This nanobody is designed against nucleoside 2-deoxyribosyltransferase.

Target sequence (the chain may be one domain of the protein): MMKFFVSGKVGVEGDVRAAMKALRAAGHEITFDWTTIDHLRPYDENAAASREAAVKESRGVKDADVLIVLSHDRGVGMYVELGIAIGSGVPVRVVTNVESRTMFFHHPLVKKVDSLEEILKEFEK

Starting nanobody, numbered sequentially along the chain: EVQLVESGGGTVQPGGSLRLSCEVSGTDLIILRGGWDRQAPGKQRELVATIFPGSSTNYADSVKGRFAISRDKDKNTVYLEMNNLKPEDTAVYYCDVKLLNLITGKWSDSWGQGTQVTVSS

The predicted pose of the binder on its target:
């Protein structure tokens, strides 16, 4: 049993939840399900809730055994999560092969994979 | 070159405690999986405990509740706290790690030379 954080952008929560379901079915745990957090934008108008979410998400990435990124070319938050994972020594697996917008996708902790099934196979034993 | 420095072994009475340490030398290595195996005389090597990057842990049933694995990422060190030690815990304990080399990007498995733990009255 390992712990995962699944990163994705707003608008693809269904894909994120499907990935989390598959990980749980394989006997793994999710460190934090950010898809349960409602409307924080505009962030400055929702500062207290944004603070809580930021702490929970950053801890969720830091405490993960693996960070899964379902899309890496969207959303500022995903790049922050990538940075937290790298700084915390947490392996990162990126499921999509869209353009890299930062040199950090080439960090040795970060690997691109074709599918979630590849991640499940890598970490089943 | 990778070197593992194991310490903390020794002889204790039943019910005693020891703390094993395994330090991975080098600043360009990340421990992806830390662990301890043990081998008693005439027995096969067995997995004792494992720790992963997010501090997920697994234990052999024979040590659950008595042993605790932990890590210090800043020191690249894995610890095994052994409490309520019993004569059957007598063995050579081996640090067993999976490492990522930040220069080459490659994974490798490494293990230590072993440290003797003896529990006797």

Structures and outcomes alike are computed here, not measured: a model's own judgement of the interface, rather than a laboratory assay, settles how each variant fares.

If leucine 32 in CDR1 is changed to histidine, does the binder become less sticky toward the target? In the starting design Leu32 only grazes the target's Pro91 and Leu109. Yes, it is predicted to be much less sticky, and the starting design stays the best so far. The model finds no placement it trusts, so no contacts can be credited to His32. A likely reason is that a polar ring suits this greasy patch less well than an aliphatic side chain.

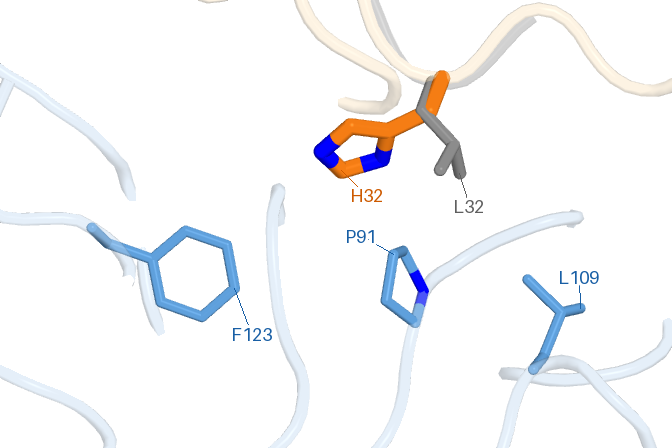
Close-up of leucine 32 to histidine, with the old side chain gray, the new one orange and the target's Pro91, Leu109 and Phe123 blue. Dashes in these pictures mark polar contacts in a single prediction; the text follows the consensus of the predictions, so the two can differ.

Do serine 55 to glycine, in CDR2, and lysine 98 to arginine, in CDR3, together improve, impair or maintain binding? Ser55 lightly brushes the target's Asp65, while Lys98 has no lasting contact. The pair is predicted to improve binding, and both changes are carried forward. Gly55 lies lightly against the target's Lys3 and Asp65, Arg98 still touches nothing steadily, and the backbone of neighboring Gly54 gains a hydrogen bond to Lys3. Glycine's small size may help this loop settle, but the two changes are not separated.

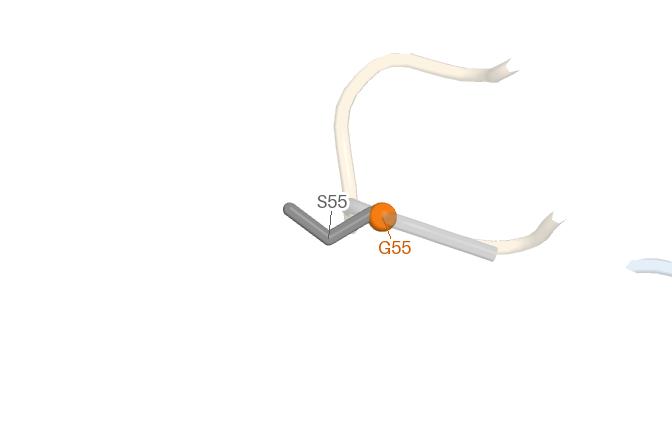
Close-up of serine 55 to glycine, where no target residue is close enough to be drawn.

Might a variant with arginine 33 to tyrosine in CDR1, proline 53 to alanine in CDR2 and tryptophan 107 to tyrosine in CDR3 be expected to bind more poorly? Arg33 and Trp107 make no steady contact, while Pro53 rests on the target's Asp65 and Pro91. No; better binding is predicted, and all three changes are kept. Tyr33 now lies against the target's Phe123 and Lys125. Tyr107 hydrogen-bonds to Arg93 and packs against Lys111, and Ala53 keeps only Asp65. Elsewhere, Thr50 reaches Lys125, and the backbones of Gly55 and Ser56 bond to Asp65. Tyrosine can offer both an aromatic face and a hydroxyl, which probably helps, though no single change can claim the gain.

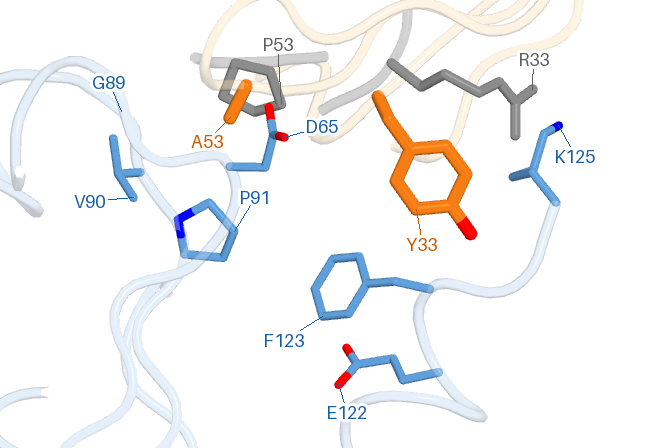
Close-up of proline 53 to alanine and arginine 33 to tyrosine, with the target's Asp65, Gly89, Val90, Pro91, Glu122, Phe123 and Lys125.

Is the variant combining isoleucine 30 to asparagine, tyrosine 33 to phenylalanine and asparagine 58 to tyrosine likely to gain or lose affinity? Ile30 skims the target's Leu109, Tyr33 covers Phe123 and Lys125, and Asn58 skims Met1. It is predicted to lose a great deal of affinity, so the best design so far is unchanged. The model cannot settle on a binding pose, which leaves no new contacts to read. Asn30 puts a polar group where a greasy one sat, a plausible handicap, but the three changes cannot be told apart.

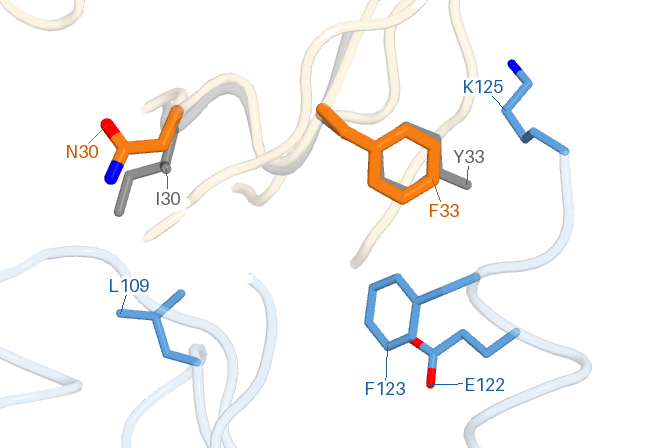
Close-up of tyrosine 33 to phenylalanine and isoleucine 30 to asparagine, with the target's Leu109, Glu122, Phe123 and Lys125.

Does threonine 50 to glutamate, in CDR2, give the target a stronger partner than the best design so far? Thr50 packs against the target's Lys125, so an acidic side chain would face a basic one. No, a far weaker partner is predicted, and Thr50 stays. Glu50 does form a salt bridge with Lys125, and Ala53 gains contact with Pro91. But Tyr33 lets go of Phe123, and Gly54 loses its backbone bonds to Lys3 and Ala64. The new charge pair apparently does not repay those losses.

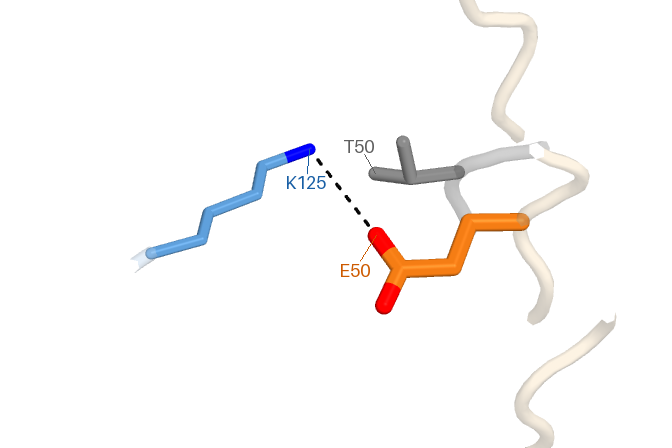
Close-up of threonine 50 to glutamate, with the target's Lys125.

What is the binding consequence of changing tyrosine 33 to tryptophan, leucine 102 to asparagine and glycine 105 to arginine? Tyr33 covers the target's Phe123 and Lys125, Leu102 in CDR3 packs on Pro108, and nearby Gly105 just brushes Pro108. Binding is predicted to be greatly reduced, and none of the changes is kept. No reliable pose emerges. Asn102 would be a poorer match for a proline than leucine is, yet the larger Trp33 or the bulky, charged Arg105 could equally be at fault.

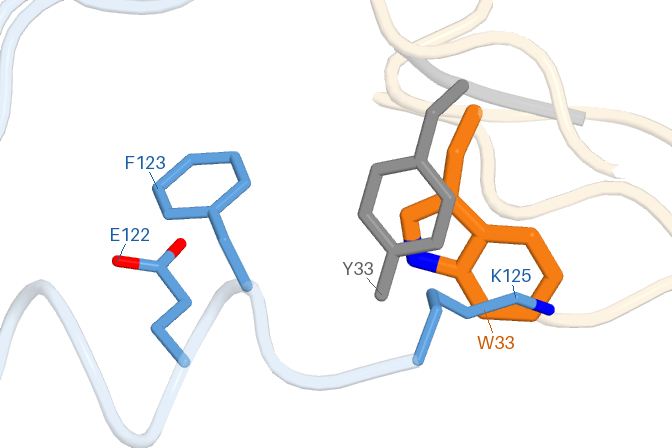
Close-up of tyrosine 33 to tryptophan, with the variant laid onto the earlier design's pose and the target's Glu122, Phe123 and Lys125.

With leucine 32 to isoleucine, does the binder become less sticky toward the target? Leu32 now packs on the target's Pro91 and Phe123. No, it is predicted to become stickier, and Ile32 joins the best design so far. Oddly, the contacts do not explain this: Ile32 keeps Phe123 but not Pro91, and Tyr107 loses its packing on Lys111. What can be said is that the greasy character of the position is preserved.

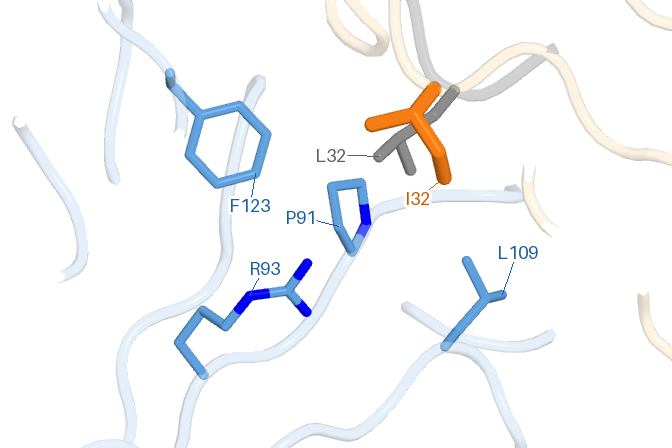
Close-up of leucine 32 to isoleucine, with the target's Pro91, Arg93, Leu109 and Phe123.

Does glycine 55 to histidine improve, impair or maintain binding? Gly55 gives the target's Asp65 a hydrogen bond from its backbone. The change is predicted to impair binding severely, so glycine stays. His55 only grazes Asp65 and the backbone bond is gone, although Tyr107 regains its packing on Lys111. The likely trouble is bulk, where a residue with no side chain had let the loop come close.

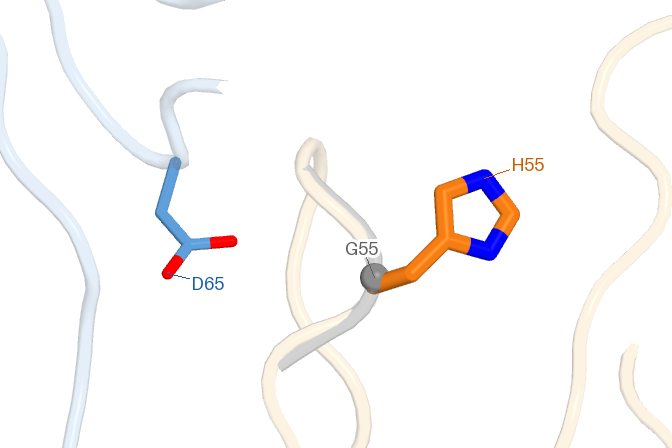
Close-up of glycine 55 to histidine, with the target's Asp65.

Might the variant with isoleucine 30 to valine, asparagine 101 to aspartate and serine 108 to tyrosine bind the target more poorly? Ile30 packs on the target's Leu109, Asn101 in CDR3 brushes Pro108, and Ser108 touches nothing steadily. No; binding is predicted to be about the same, and the best design so far stands without these changes. None of the three new residues holds a steady contact, but Tyr107 gains a side-chain hydrogen bond to the backbone of Pro108. That gain may offset the lost packing.

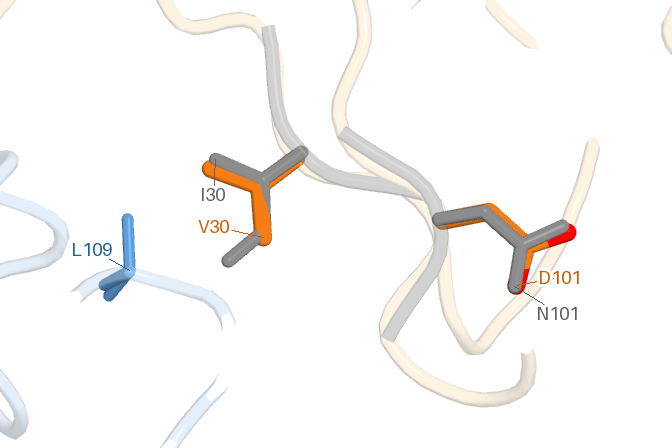
Close-up of isoleucine 30 to valine and asparagine 101 to aspartate, with the target's Leu109.

Is phenylalanine 52 to aspartate, in CDR2, likely to gain or lose affinity? Phe52 packs against the target's Met2, Asp65 and Lys125. A large loss is predicted, and Phe52 remains. The model has no firm pose to offer. The change removes a broad aromatic surface and sets a negative charge near Asp65, which is also negative, so both effects probably count against it.

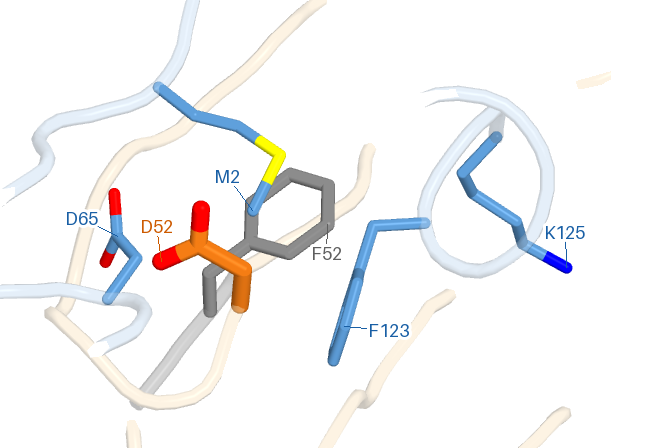
Close-up of phenylalanine 52 to aspartate, with the variant laid onto the earlier design's pose and the target's Met2, Asp65, Phe123 and Lys125.

Do isoleucine 32 to valine, glycine 55 to phenylalanine and leucine 102 to valine together give the target a stronger partner than the best design so far? Ile32 packs on the target's Phe123, Gly55 holds Asp65 through its backbone, and Leu102 packs on Pro108. No, a much weaker one is predicted, and all three are dropped. Again the pose is unresolved. A large ring at position 55 is a reasonable suspect, given how histidine fared there, but the variant does not isolate it.

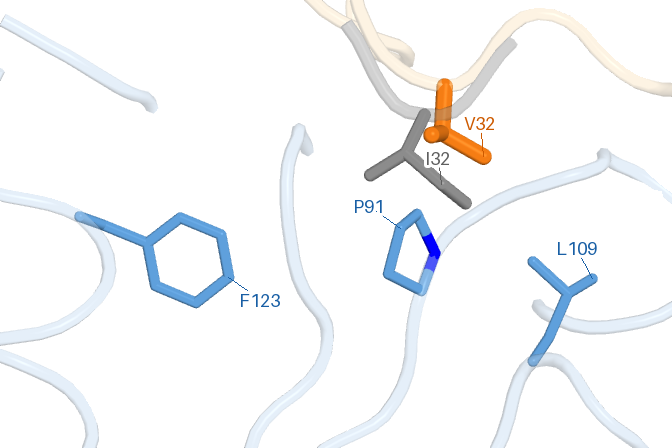
Close-up of isoleucine 32 to valine, with the target's Pro91, Leu109 and Phe123.

What follows for binding when isoleucine 30 becomes valine, tyrosine 33 becomes glutamate and leucine 102 becomes valine? Ile30 packs on the target's Leu109, Tyr33 on Phe123 and Lys125, and Leu102 on Pro108. Strongly reduced binding is predicted, and the best design so far holds. No dependable pose is found. Glu33 might attract Lys125, but it would give up the aromatic surface facing Phe123. That is only a likely contributor, since Val102 is also present.

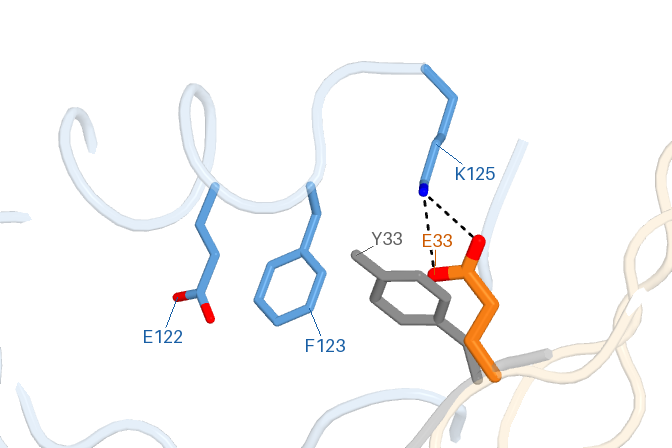
Close-up of tyrosine 33 to glutamate, with the target's Glu122, Phe123 and Lys125.

With threonine 50 to glutamine, does the binder become less sticky toward the target? Thr50 packs on the target's Lys125. Yes, less sticky is the prediction, by a plain margin, and threonine is retained. Gln50 merely skims Lys125. Ile32 also loses Phe123, Phe52 loses Lys125, and the Asn58 side chain loses its hydrogen bond to the backbone of Met1. A longer side chain here seems to disturb its neighbors.

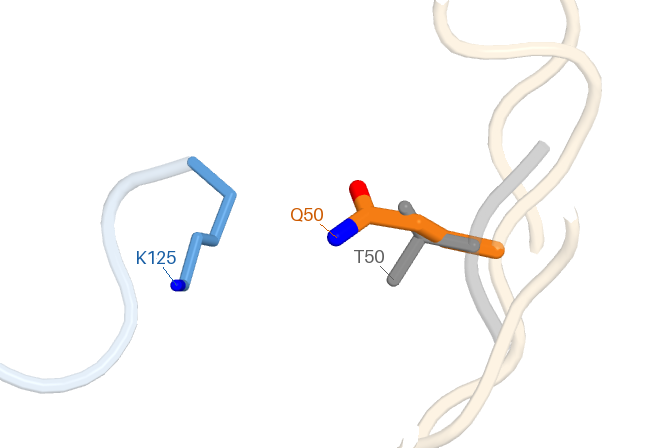
Close-up of threonine 50 to glutamine, with the target's Lys125.

Do leucine 100 to valine, lysine 106 to glutamate and serine 108 to tyrosine, all in CDR3, improve, impair or maintain binding? Leu100 packs on the target's Pro108 and Leu109; the other two have no steady contact. The trio is predicted to improve binding, and all three are carried forward. Val100 keeps only Pro108, and Glu106 and Tyr108 still touch nothing steadily. The gains lie elsewhere: Phe52 reaches Phe123 and Tyr107 packs on Arg93, though Arg98 now sits near the like-charged Lys111. Which change is responsible remains unclear.

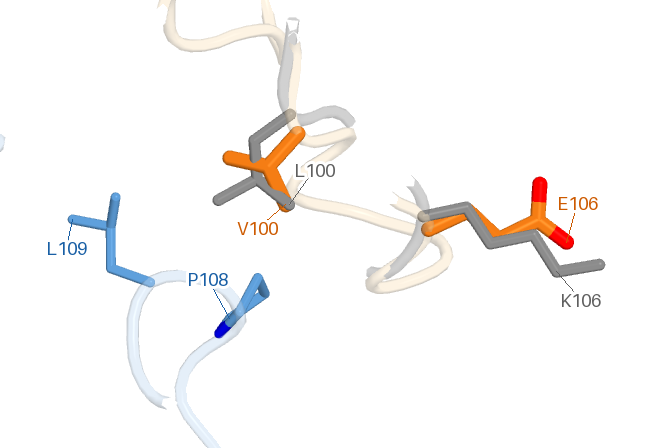
Close-up of leucine 100 to valine and lysine 106 to glutamate, with the target's Pro108 and Leu109.

Might tyrosine 33 to valine plus tyrosine 107 to phenylalanine be expected to bind more poorly? Tyr33 packs on the target's Phe123 and Lys125. Tyr107 packs on Arg93, Pro108 and Lys111, and its side chain hydrogen-bonds to Arg93 and to the backbones of Pro108 and Leu109. Yes, far poorer binding is predicted, and both tyrosines stay. Val33 keeps only Phe123 and Phe107 only Arg93. Arg98 moves away from Lys111 and bonds to the backbone of Glu122, without rescuing the variant. Phenylalanine lacks the hydroxyl, which fits the lost hydrogen bonds, but the two changes share the blame.

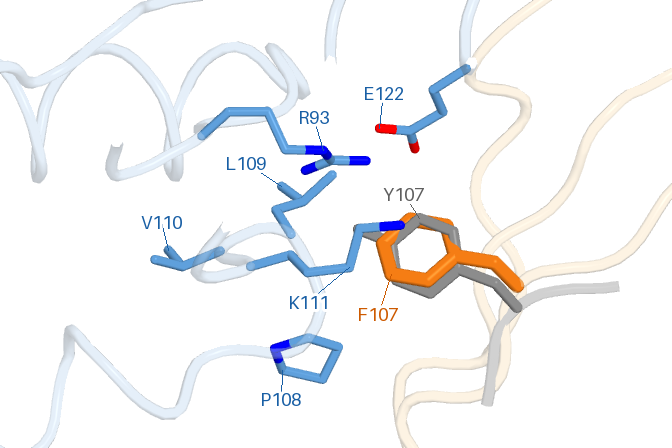
Close-up of tyrosine 107 to phenylalanine, with the target's Arg93, Pro108, Leu109, Val110, Lys111 and Glu122.

Is the variant with phenylalanine 52 to isoleucine and tyrosine 107 to leucine likely to gain or lose affinity? Phe52 packs on the target's Met2, Asp65, Phe123 and Lys125, while Tyr107 has the same packing and hydrogen bonds as before. A large loss is predicted, and neither change is kept. The model commits to no pose. Both replacements are greasy but not aromatic, and Leu107 cannot hydrogen-bond through its side chain; either could matter.

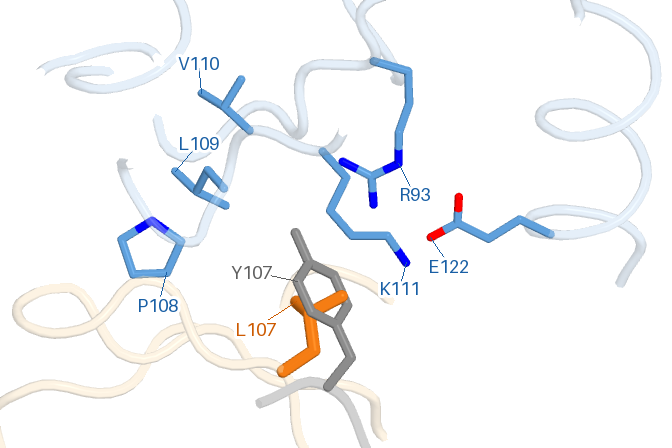
Close-up of tyrosine 107 to leucine, with the variant laid onto the earlier design's pose and the target's Arg93, Pro108, Leu109, Val110, Lys111 and Glu122.

Which design finishes best? It is the one that took in valine 100, glutamate 106 and tyrosine 108, on top of the earlier kept changes, and it is predicted to bind far better than the start.

Final nanobody sequence: EVQLVESGGGTVQPGGSLRLSCEVSGTDLIIIYGGWDRQAPGKQRELVATIFAGGSTNYADSVKGRFAISRDKDKNTVYLEMNNLKPEDTAVYYCDVRLVNLITGEYYDSWGQGTQVTVSS

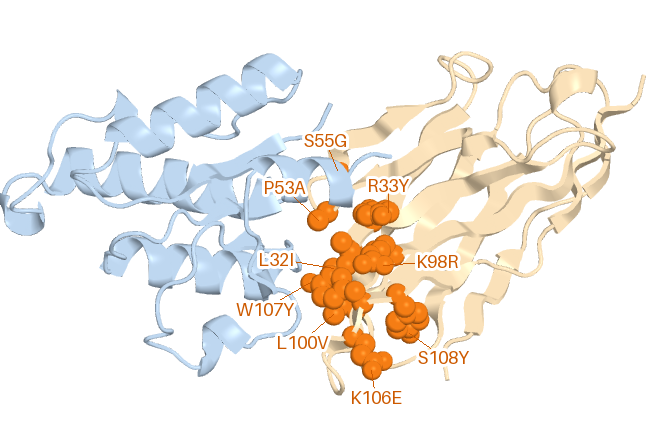
The whole final complex, with the target pale blue, the binder pale orange and the side chains that differ from the start shown as orange spheres.

So what does this target want from a binder? The predictions favor an aromatic residue at position 52, spread over the target's Met2, Asp65, Phe123 and Lys125; aspartate alone fails badly there, and isoleucine fails in company. They favor tyrosine at 33, against Phe123 and Lys125, and at 107, where ring and hydroxyl both find partners around Arg93, Pro108 and Lys111. Replacements at these two were always tested alongside other changes, so that advice is less certain.

Position 32 wants an aliphatic side chain, with isoleucine ahead of leucine and histidine a poor choice. Position 50 wants compact threonine beside Lys125, since both glutamate and glutamine lose ground, even when a salt bridge forms. Position 55 wants glycine, so that the CDR2 backbone can stay close to Asp65; histidine is costly. Aliphatic residues at 100 and 102 suit Pro108, though the evidence at 102 comes only from combinations. Position 30 looks more forgiving, as valine appears in a variant that holds level.

What to avoid, then, is bulk at 55, longer side chains at 50, and polar or charged groups where the binder meets Phe123 and its greasy neighbors.